The target is a bacterial PurE domain-containing protein.

Target sequence: MSEHTRPVGDFARLDVDRVRRRGYPEAIFCEGKTVSQVAAIAGALNDDYPTLFTRISQEQAEAVLGVLPDALYDEVARMVVWPPAEPEVSGVSVLVVCAGSSDLPVAREAMLTARYLGRSVELLVDVGVAGIHRLLEHEQKLHDAGVIIVAAGMDGALPSVVGGLVSAPVVAVPTSVGYGAGAGGVAPLLTMLNSCAPGVGVVNIDNGYGAGHLAAQIAAR

Starting binder sequence: RRFDDLEDLKDYLIDVLERALEDPEGVDPREVAEYNNPKGPVSLVLNLEVMTPEAMQEMIEELRSQ

The two are predicted to dock like this:
């Protein structure tokens, strides 16, 4: 196979050259893996570049921390990061707008992803369209941001409203939190596709990692 | 792929998800589509590698009901 991969047990290969090829560290998607598989991957890492474990369960995270005791664990984001040291800030700033508190896991996943990909990141919570005054209270932050991520479920119009207020690129992530696995996320997805102007990109439902990664790439210039 | 009709986009997404469920190794996990709403084109970045089979099936059912 590729000389750029290293086997991890019988079930995974690490792409140790990804940062060199793409400029961004590797992500490990933990949903669907066993606790022992995730722990084995953790044991095979080197500290040359951050590795992001995403969608990690508490049980999986505890196993990773048993192998990498200094790793950063953010339970709300469902992420583990190792090494935990934040990279130096480069590129333009990223602002994450979280419509409601139920969108926070997705918003924090996006925030942490963009931060460890080297961007400065700020998070605004509880700024949905029903409370437009809350959004407008942050007008200066909206205008100053280089890239904006908007996480919204019940308020699928929020990315369109934000996009109308700013010239920065907007990355929208529909959320399904509160509706069960995947359920309810299609409605905000379709609302975003129907209502947004050019300059807004939409990622898959609940994909805070994908939103953060895309925003960090745009923000790198 | 570009779409001018939301129903055509929904049909495309369902087809991609159904093919991914039937043959996970035979589908490119990263799909990008454009949808032309009245304001102009909006991009969708659909990343299948972060979806479980259960999530794919639920998304198909939801797309059909919308």
């Amino acid at each position: 196979m590729s000389e750029h991969t290293r086997p991890v047990g019988d079930f995974a290969r690490l792409d140790v050259d990804r940062v060199r090829r793409r400029g961004y560290p590797e992500a490990i998607f933990c949903e669907g893996k066993t606790v022992s598989q995730v722990a084995a991957i953790a044991g095979a890492l080197n500290d040359d570049y951050p590795t992001l474990f995403t969608r990690i369960s508490q049980e999986q995270a505890e196993a990773v921390l048993g192998v990498l005791p200094d790793a950063l664990y953010d339970e709300v984001a469902r992420m583990v990061v190792w090494p935990p040291a934040e990279p130096e800030v480069s590129g333009v700033s990223v602002l994450v707008v979280c419509a409601g508190s139920s969108d926070l896991p997705v918003a924090r996943e996006a925030m942490l992803t963009a931060r460890y990909l080297g961007r400065s990141v700020e998070l605004l919570v509880d700024v949905g369209v029903a409370g437009i005054h809350r959004l407008l209270e942050h007008e200066q932050k909206l205008h100053d941001a280089g890239v904006i991520i908007v996480a919204a479920g019940m308020d699928g119009a929020l990315p369109s409203v934000v996009g109308g207020l700013v010239s920065a690129p907007v990355v929208a992530v529909p959320t399904s939190v509160g509706y069960g696995a995947g359920a309810g996320g299609v409605a905000p997805l379709l609302t975003m596709l129907n209502s947004c102007a050019p300059g807004v990109g939409v990622v898959n439902i609940d994909n805070g990692y994908g939103a953060g990664h895309l925003a960090a790439q745009i923000a790198a210039r | 792929r570009r779409f001018d009709d939301l129903e055509d986009l929904k049909d495309y997404l369902i087809d991609v998800l159904e093919r991914a469920l039937e043959d996970p190794e035979g589908v490119d996990p990263r799909e990008v589509a454009e949808y032309n709403n009245p304001k102009g084109p909006v991009s969708l970045v659909l990343n299948l590698e972060v979806m479980t089979p259960e999530a794919m099936q639920e998304m198909i059912e939801e797309l059909r009901s919308q």

All structures and binding effects described here were predicted by computer, not measured at the bench.

Trial 1 made the binder mutations G40I and E62H. G40 had grazed target P198, while E62 lay against target G184 and V186 and hydrogen-bonded to the G184 backbone. The result was a large predicted loss, and the variant could not be placed reliably. Isoleucine restricts a backbone that glycine leaves flexible, and histidine removes a negative charge, so either could have contributed.

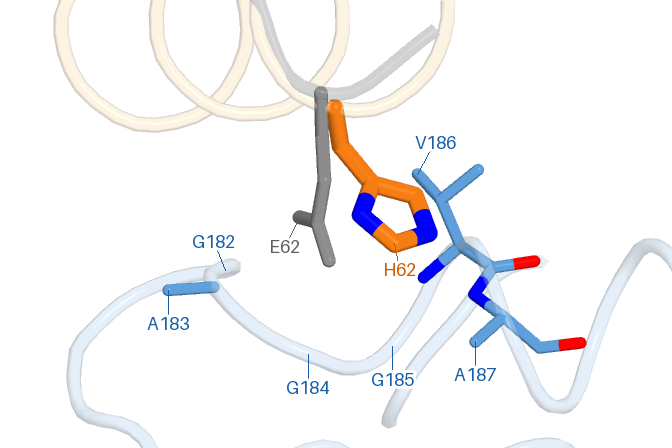
E62H overlaid on the earlier pose near target G184 and V186, with the old side chain gray, the new one orange and target residues blue. These views use one predicted model apiece and draw its polar contacts as dashes; the text follows the consensus of the predictions, so the two can differ.

Trial 2 tested E58M and L63M on the starting design. E58 had no lasting target contact, and L63 rested on target V186. The pair was predicted to be neutral and was not kept. M58 only brushed target G182, and M63 still met V186, suggesting that either hydrophobic side chain could serve there.

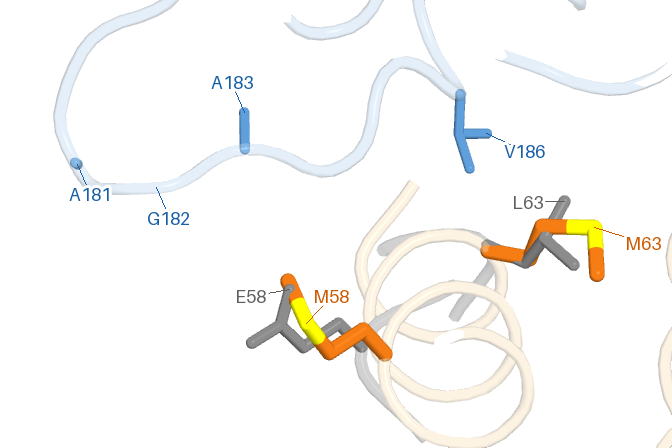
L63M and E58M beside target G182 and V186.

Trial 3 combined V42Y, S43N and E62W. V42 had touched target C196, S43 had paired backbone to backbone with target V202, and E62 had bonded to target G184. These mutations were predicted to weaken binding greatly, and no dependable pose emerged. Two bulky aromatic rings may have been hard to accommodate.

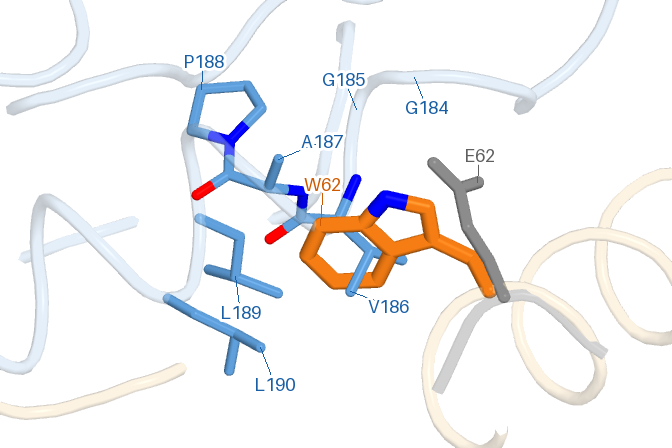
E62W overlaid on the earlier pose near target G184 to L190.

Trial 4 introduced L46H, N47T and M51T. L46 had leaned on target N204, which N47 and M51 only skimmed, and N47 also grazed target N207. A large predicted loss followed, with no credible binding arrangement. Making two hydrophobic positions polar may have unsettled this strand and the following loop.

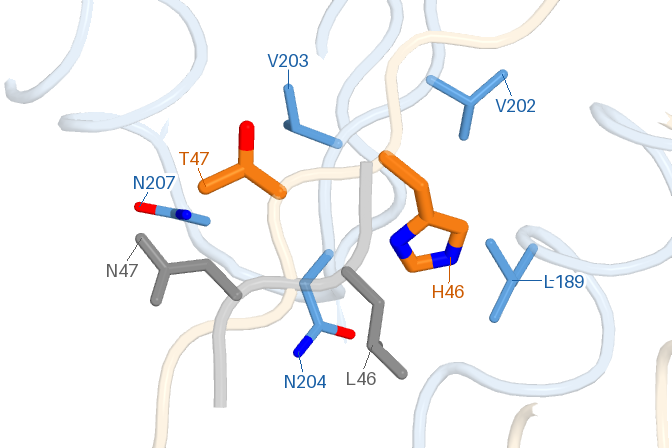
N47T and L46H near target V202, N204 and N207.

Trial 5 brought in V50Q, E58R and M59R. V50 had contacted target F29 and bonded through its backbone to target R55, E58 had no regular partner, and M59 lay on target I205. The set was predicted to be beneficial and became the best design so far. Q50 touched target F29, N207 and Y209 and hydrogen-bonded to T54. R59 kept I205 and added a hydrogen bond to target N204, while R58 made no steady contact. Long side chains with polar tips probably helped by combining packing with hydrogen bonding, although no mutation was tested alone.

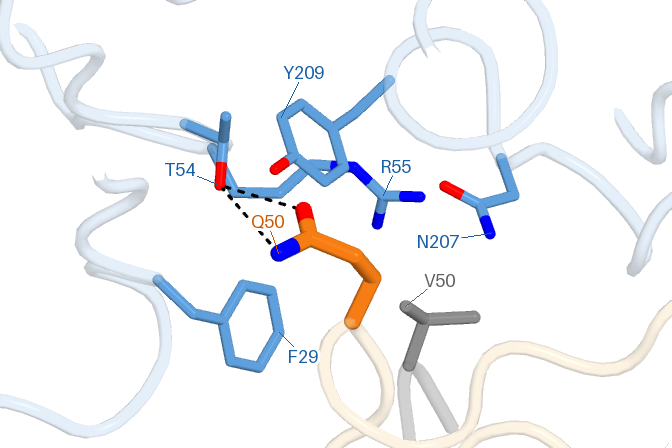
V50Q among target F29, T54, R55, N207 and Y209.

Trial 6 added A33T, E49W and E62M to that design. A33 had no persistent target contact, E49 grazed target F29, and E62 now bonded to the backbones of target G184 and V186. The combination was predicted to be deleterious. T33 and W49 gained no contacts, and M62 lay against target A183 and G184 without hydrogen bonds. Exchanging two acids for hydrophobic groups may have cost favorable charge while adding little packing.

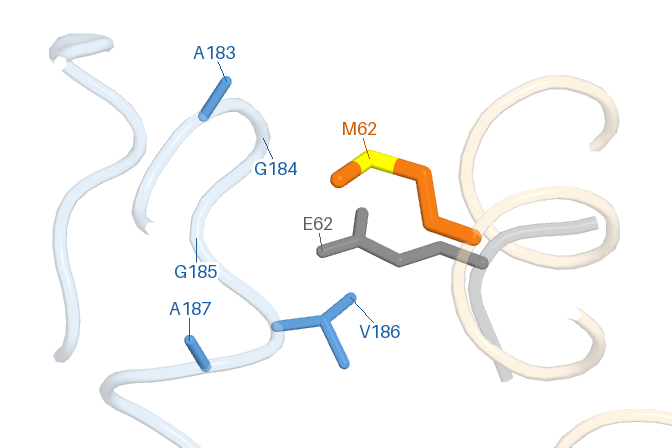
E62M beside target A183, G184 and V186.

Trial 7 paired M51H with E62T. M51 had lightly touched target F29 and N204, and E62 had bonded to target G184 and V186. Binding was predicted to weaken sharply, and the model found no trustworthy pose. Position 62 had again lost its acid, but the change at 51 could equally have been responsible.

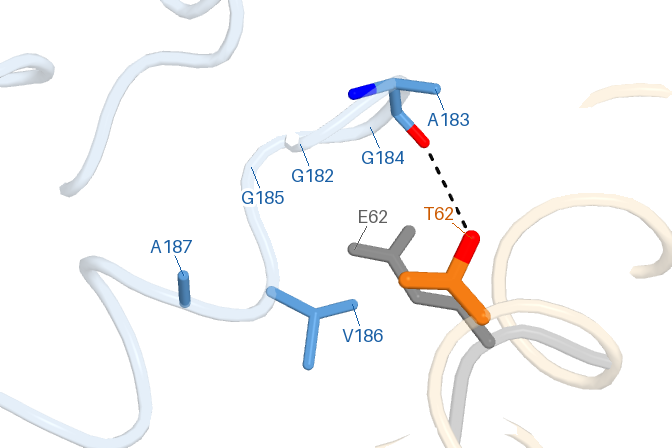
E62T near target G184 and V186.

Trial 8 made L9Y, A33V and Q50L. L9 had brushed target L193, A33 had no regular partner, and Q50 had met target F29, T54, N207 and Y209. This gave a large predicted loss and left the pose uncertain. Leucine cannot form glutamine's side-chain hydrogen bonds, and the larger residues at 9 and 33 may also have strained the binder's fold.

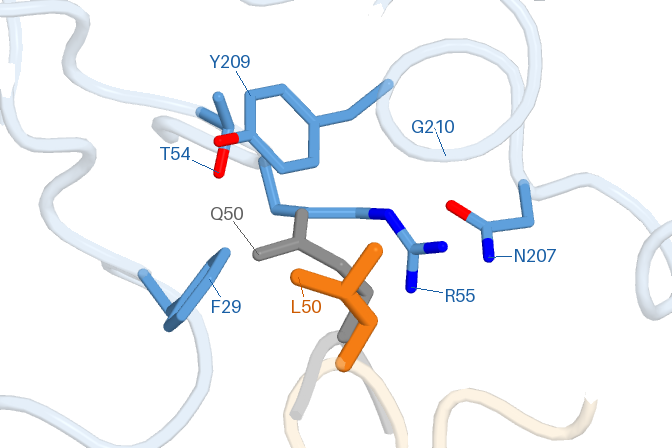
Q50L among target F29, T54, N207 and Y209.

Trial 9 tested N47H and Q50W. N47 had skimmed target N204, N207, Y209 and G210, while Q50 occupied the site between target F29, T54 and Y209. The pair was predicted to be strongly deleterious. Yet H47 hydrogen-bonded to target N207, and W50 touched target A27, F29 and Y209 and kept a bond to T54. These contacts did not account for the loss.

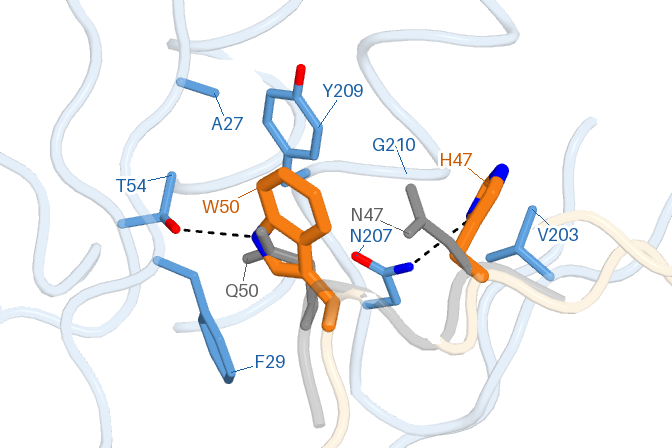
Q50W and N47H near target A27, F29, T54, N207 and Y209.

Trial 10 combined E31D, N37L and L48Q. Binder E31 had no steady contact, and L48 grazed target N204. N37 had hydrogen-bonded to the backbones of target L193, N194 and C196. The outcome was a large predicted loss, without a reliable pose. Removing the N37 amide was a plausible cause, since leucine has no polar side-chain atoms to offer those backbone groups.

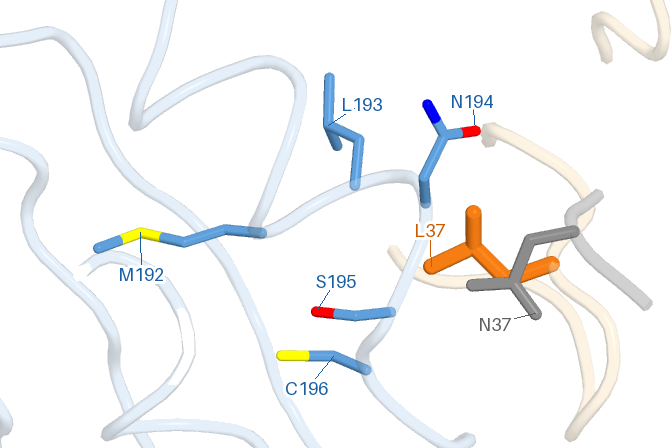
N37L overlaid on the earlier pose near target L193, N194 and C196.

Trial 11 introduced R1E, Y35M and T52D. R1 had no lasting partner, Y35 lay against target L193 and N194 and hydrogen-bonded to N194, and T52 touched target F29 and E31. Together they were predicted to weaken binding severely. E1 remained unengaged, M35 kept only L193, and D52 sat close to the negative target E31. Binder N37 and K39 also each lost a bond to the target backbone. Charge repulsion and lost hydrogen bonds probably both contributed.

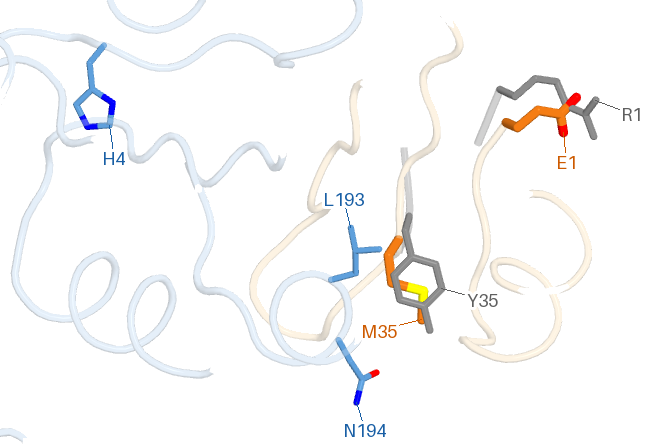
Y35M and R1E with target H4, L193 and N194.

Trial 12 shortened two acids through E49D and E62D. E49 had grazed target F29, and E62 had bonded to the target backbone at G184 and V186. The result was a predicted gain, making this the best design so far. D49 still only brushed F29. D62 gave up both hydrogen bonds and rested on target A183, which binder Q66 now touched too. Those bonds therefore seemed dispensable, and charge may have mattered more, although the contacts did not clearly explain the gain.

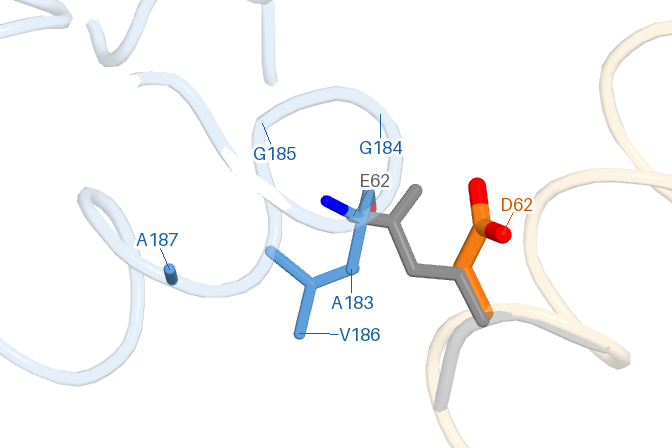
E62D beside target A183, G184 and V186.

Trial 13 added V45G, R59H and Q66M to this design. V45 had paired with the backbones of target V202 and N204, R59 had contacted target N204 and I205, and Q66 had touched target A183 and V186. The set was predicted to be highly deleterious. G45 kept the pairing, H59 met target V186 and I205 but lost the N204 bond, and M66 reached target V186, A187 and L190. That lost bond and glycine's poor fit to strands may have outweighed the added packing.

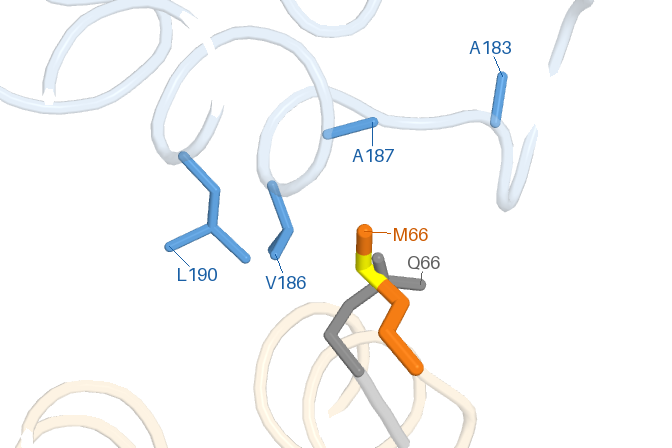
Q66M near target A183, V186, A187 and L190.

Trial 14 made R30E and M51I. R30 had no regular target contact, and M51 had skimmed target F29 and N204. A large predicted loss resulted. E30 grazed target V16 and I51 only F29, while binder Q50 lost its contact with F29 and binder N47 its backbone bond to N204. Branched isoleucine may have reshaped the loop, though the charge reversal could also have mattered.

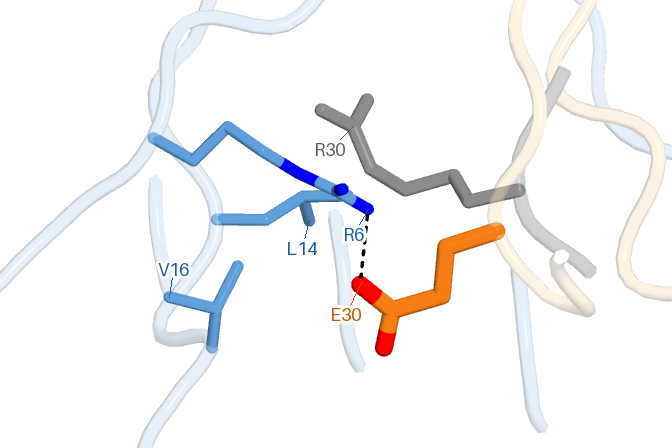
R30E near target R6, L14 and V16.

Trial 15 combined S43Y, N47E and M51I. S43 had paired with the target V202 backbone, N47 had bonded through its backbone to target N204, and M51 had brushed target F29 and N204. These were predicted to weaken binding greatly. Y43 extended the pairing to target V200, but E47 lacked the N204 bond and I51 only grazed F29. As in trial 14, a disturbance around positions 47 to 51 was a possible cause.

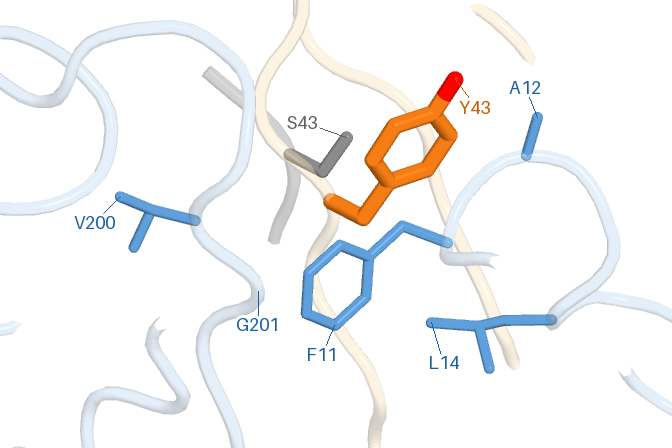
S43Y near target F11, L14, V200 and G201.

The best design overall came from trial 12. It carried E49D, V50Q, E58R, M59R and E62D, had a confidently modelled interface, and was predicted to bind more strongly than the start.

Final binder sequence: RRFDDLEDLKDYLIDVLERALEDPEGVDPREVAEYNNPKGPVSLVLNLDQMTPEAMQRRIEDLRSQ

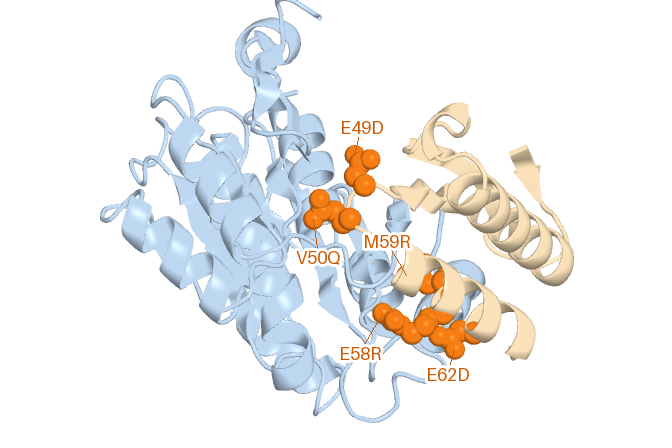
The final complex, with the target pale blue, the binder pale orange and the mutated side chains as orange spheres.

The predictions favored a binder strand, residues 42 to 47, whose backbone paired with target V202 and N204 and whose hydrophobic side chains met target C196, V202 and N204. Beside it, Y35, N37 and K39 supplied hydrogen bonds to target S160 and L193 to C196, while binder L6 and K10 covered target L190. Long side chains with polar tips suited position 50, near target F29 and T54, and position 59, near target N204 and I205. Position 62 fared best as an acid, and position 63 accepted leucine or methionine against target V186.

The predictions disfavored an acid facing target E31, glycine in the pairing strand, and removal of the polar groups at 35 and 37. Every variant that replaced N47 or M51 also suffered a large predicted loss, despite their modest side-chain contacts. Because mutations always came in groups, each of these preferences remained an inference.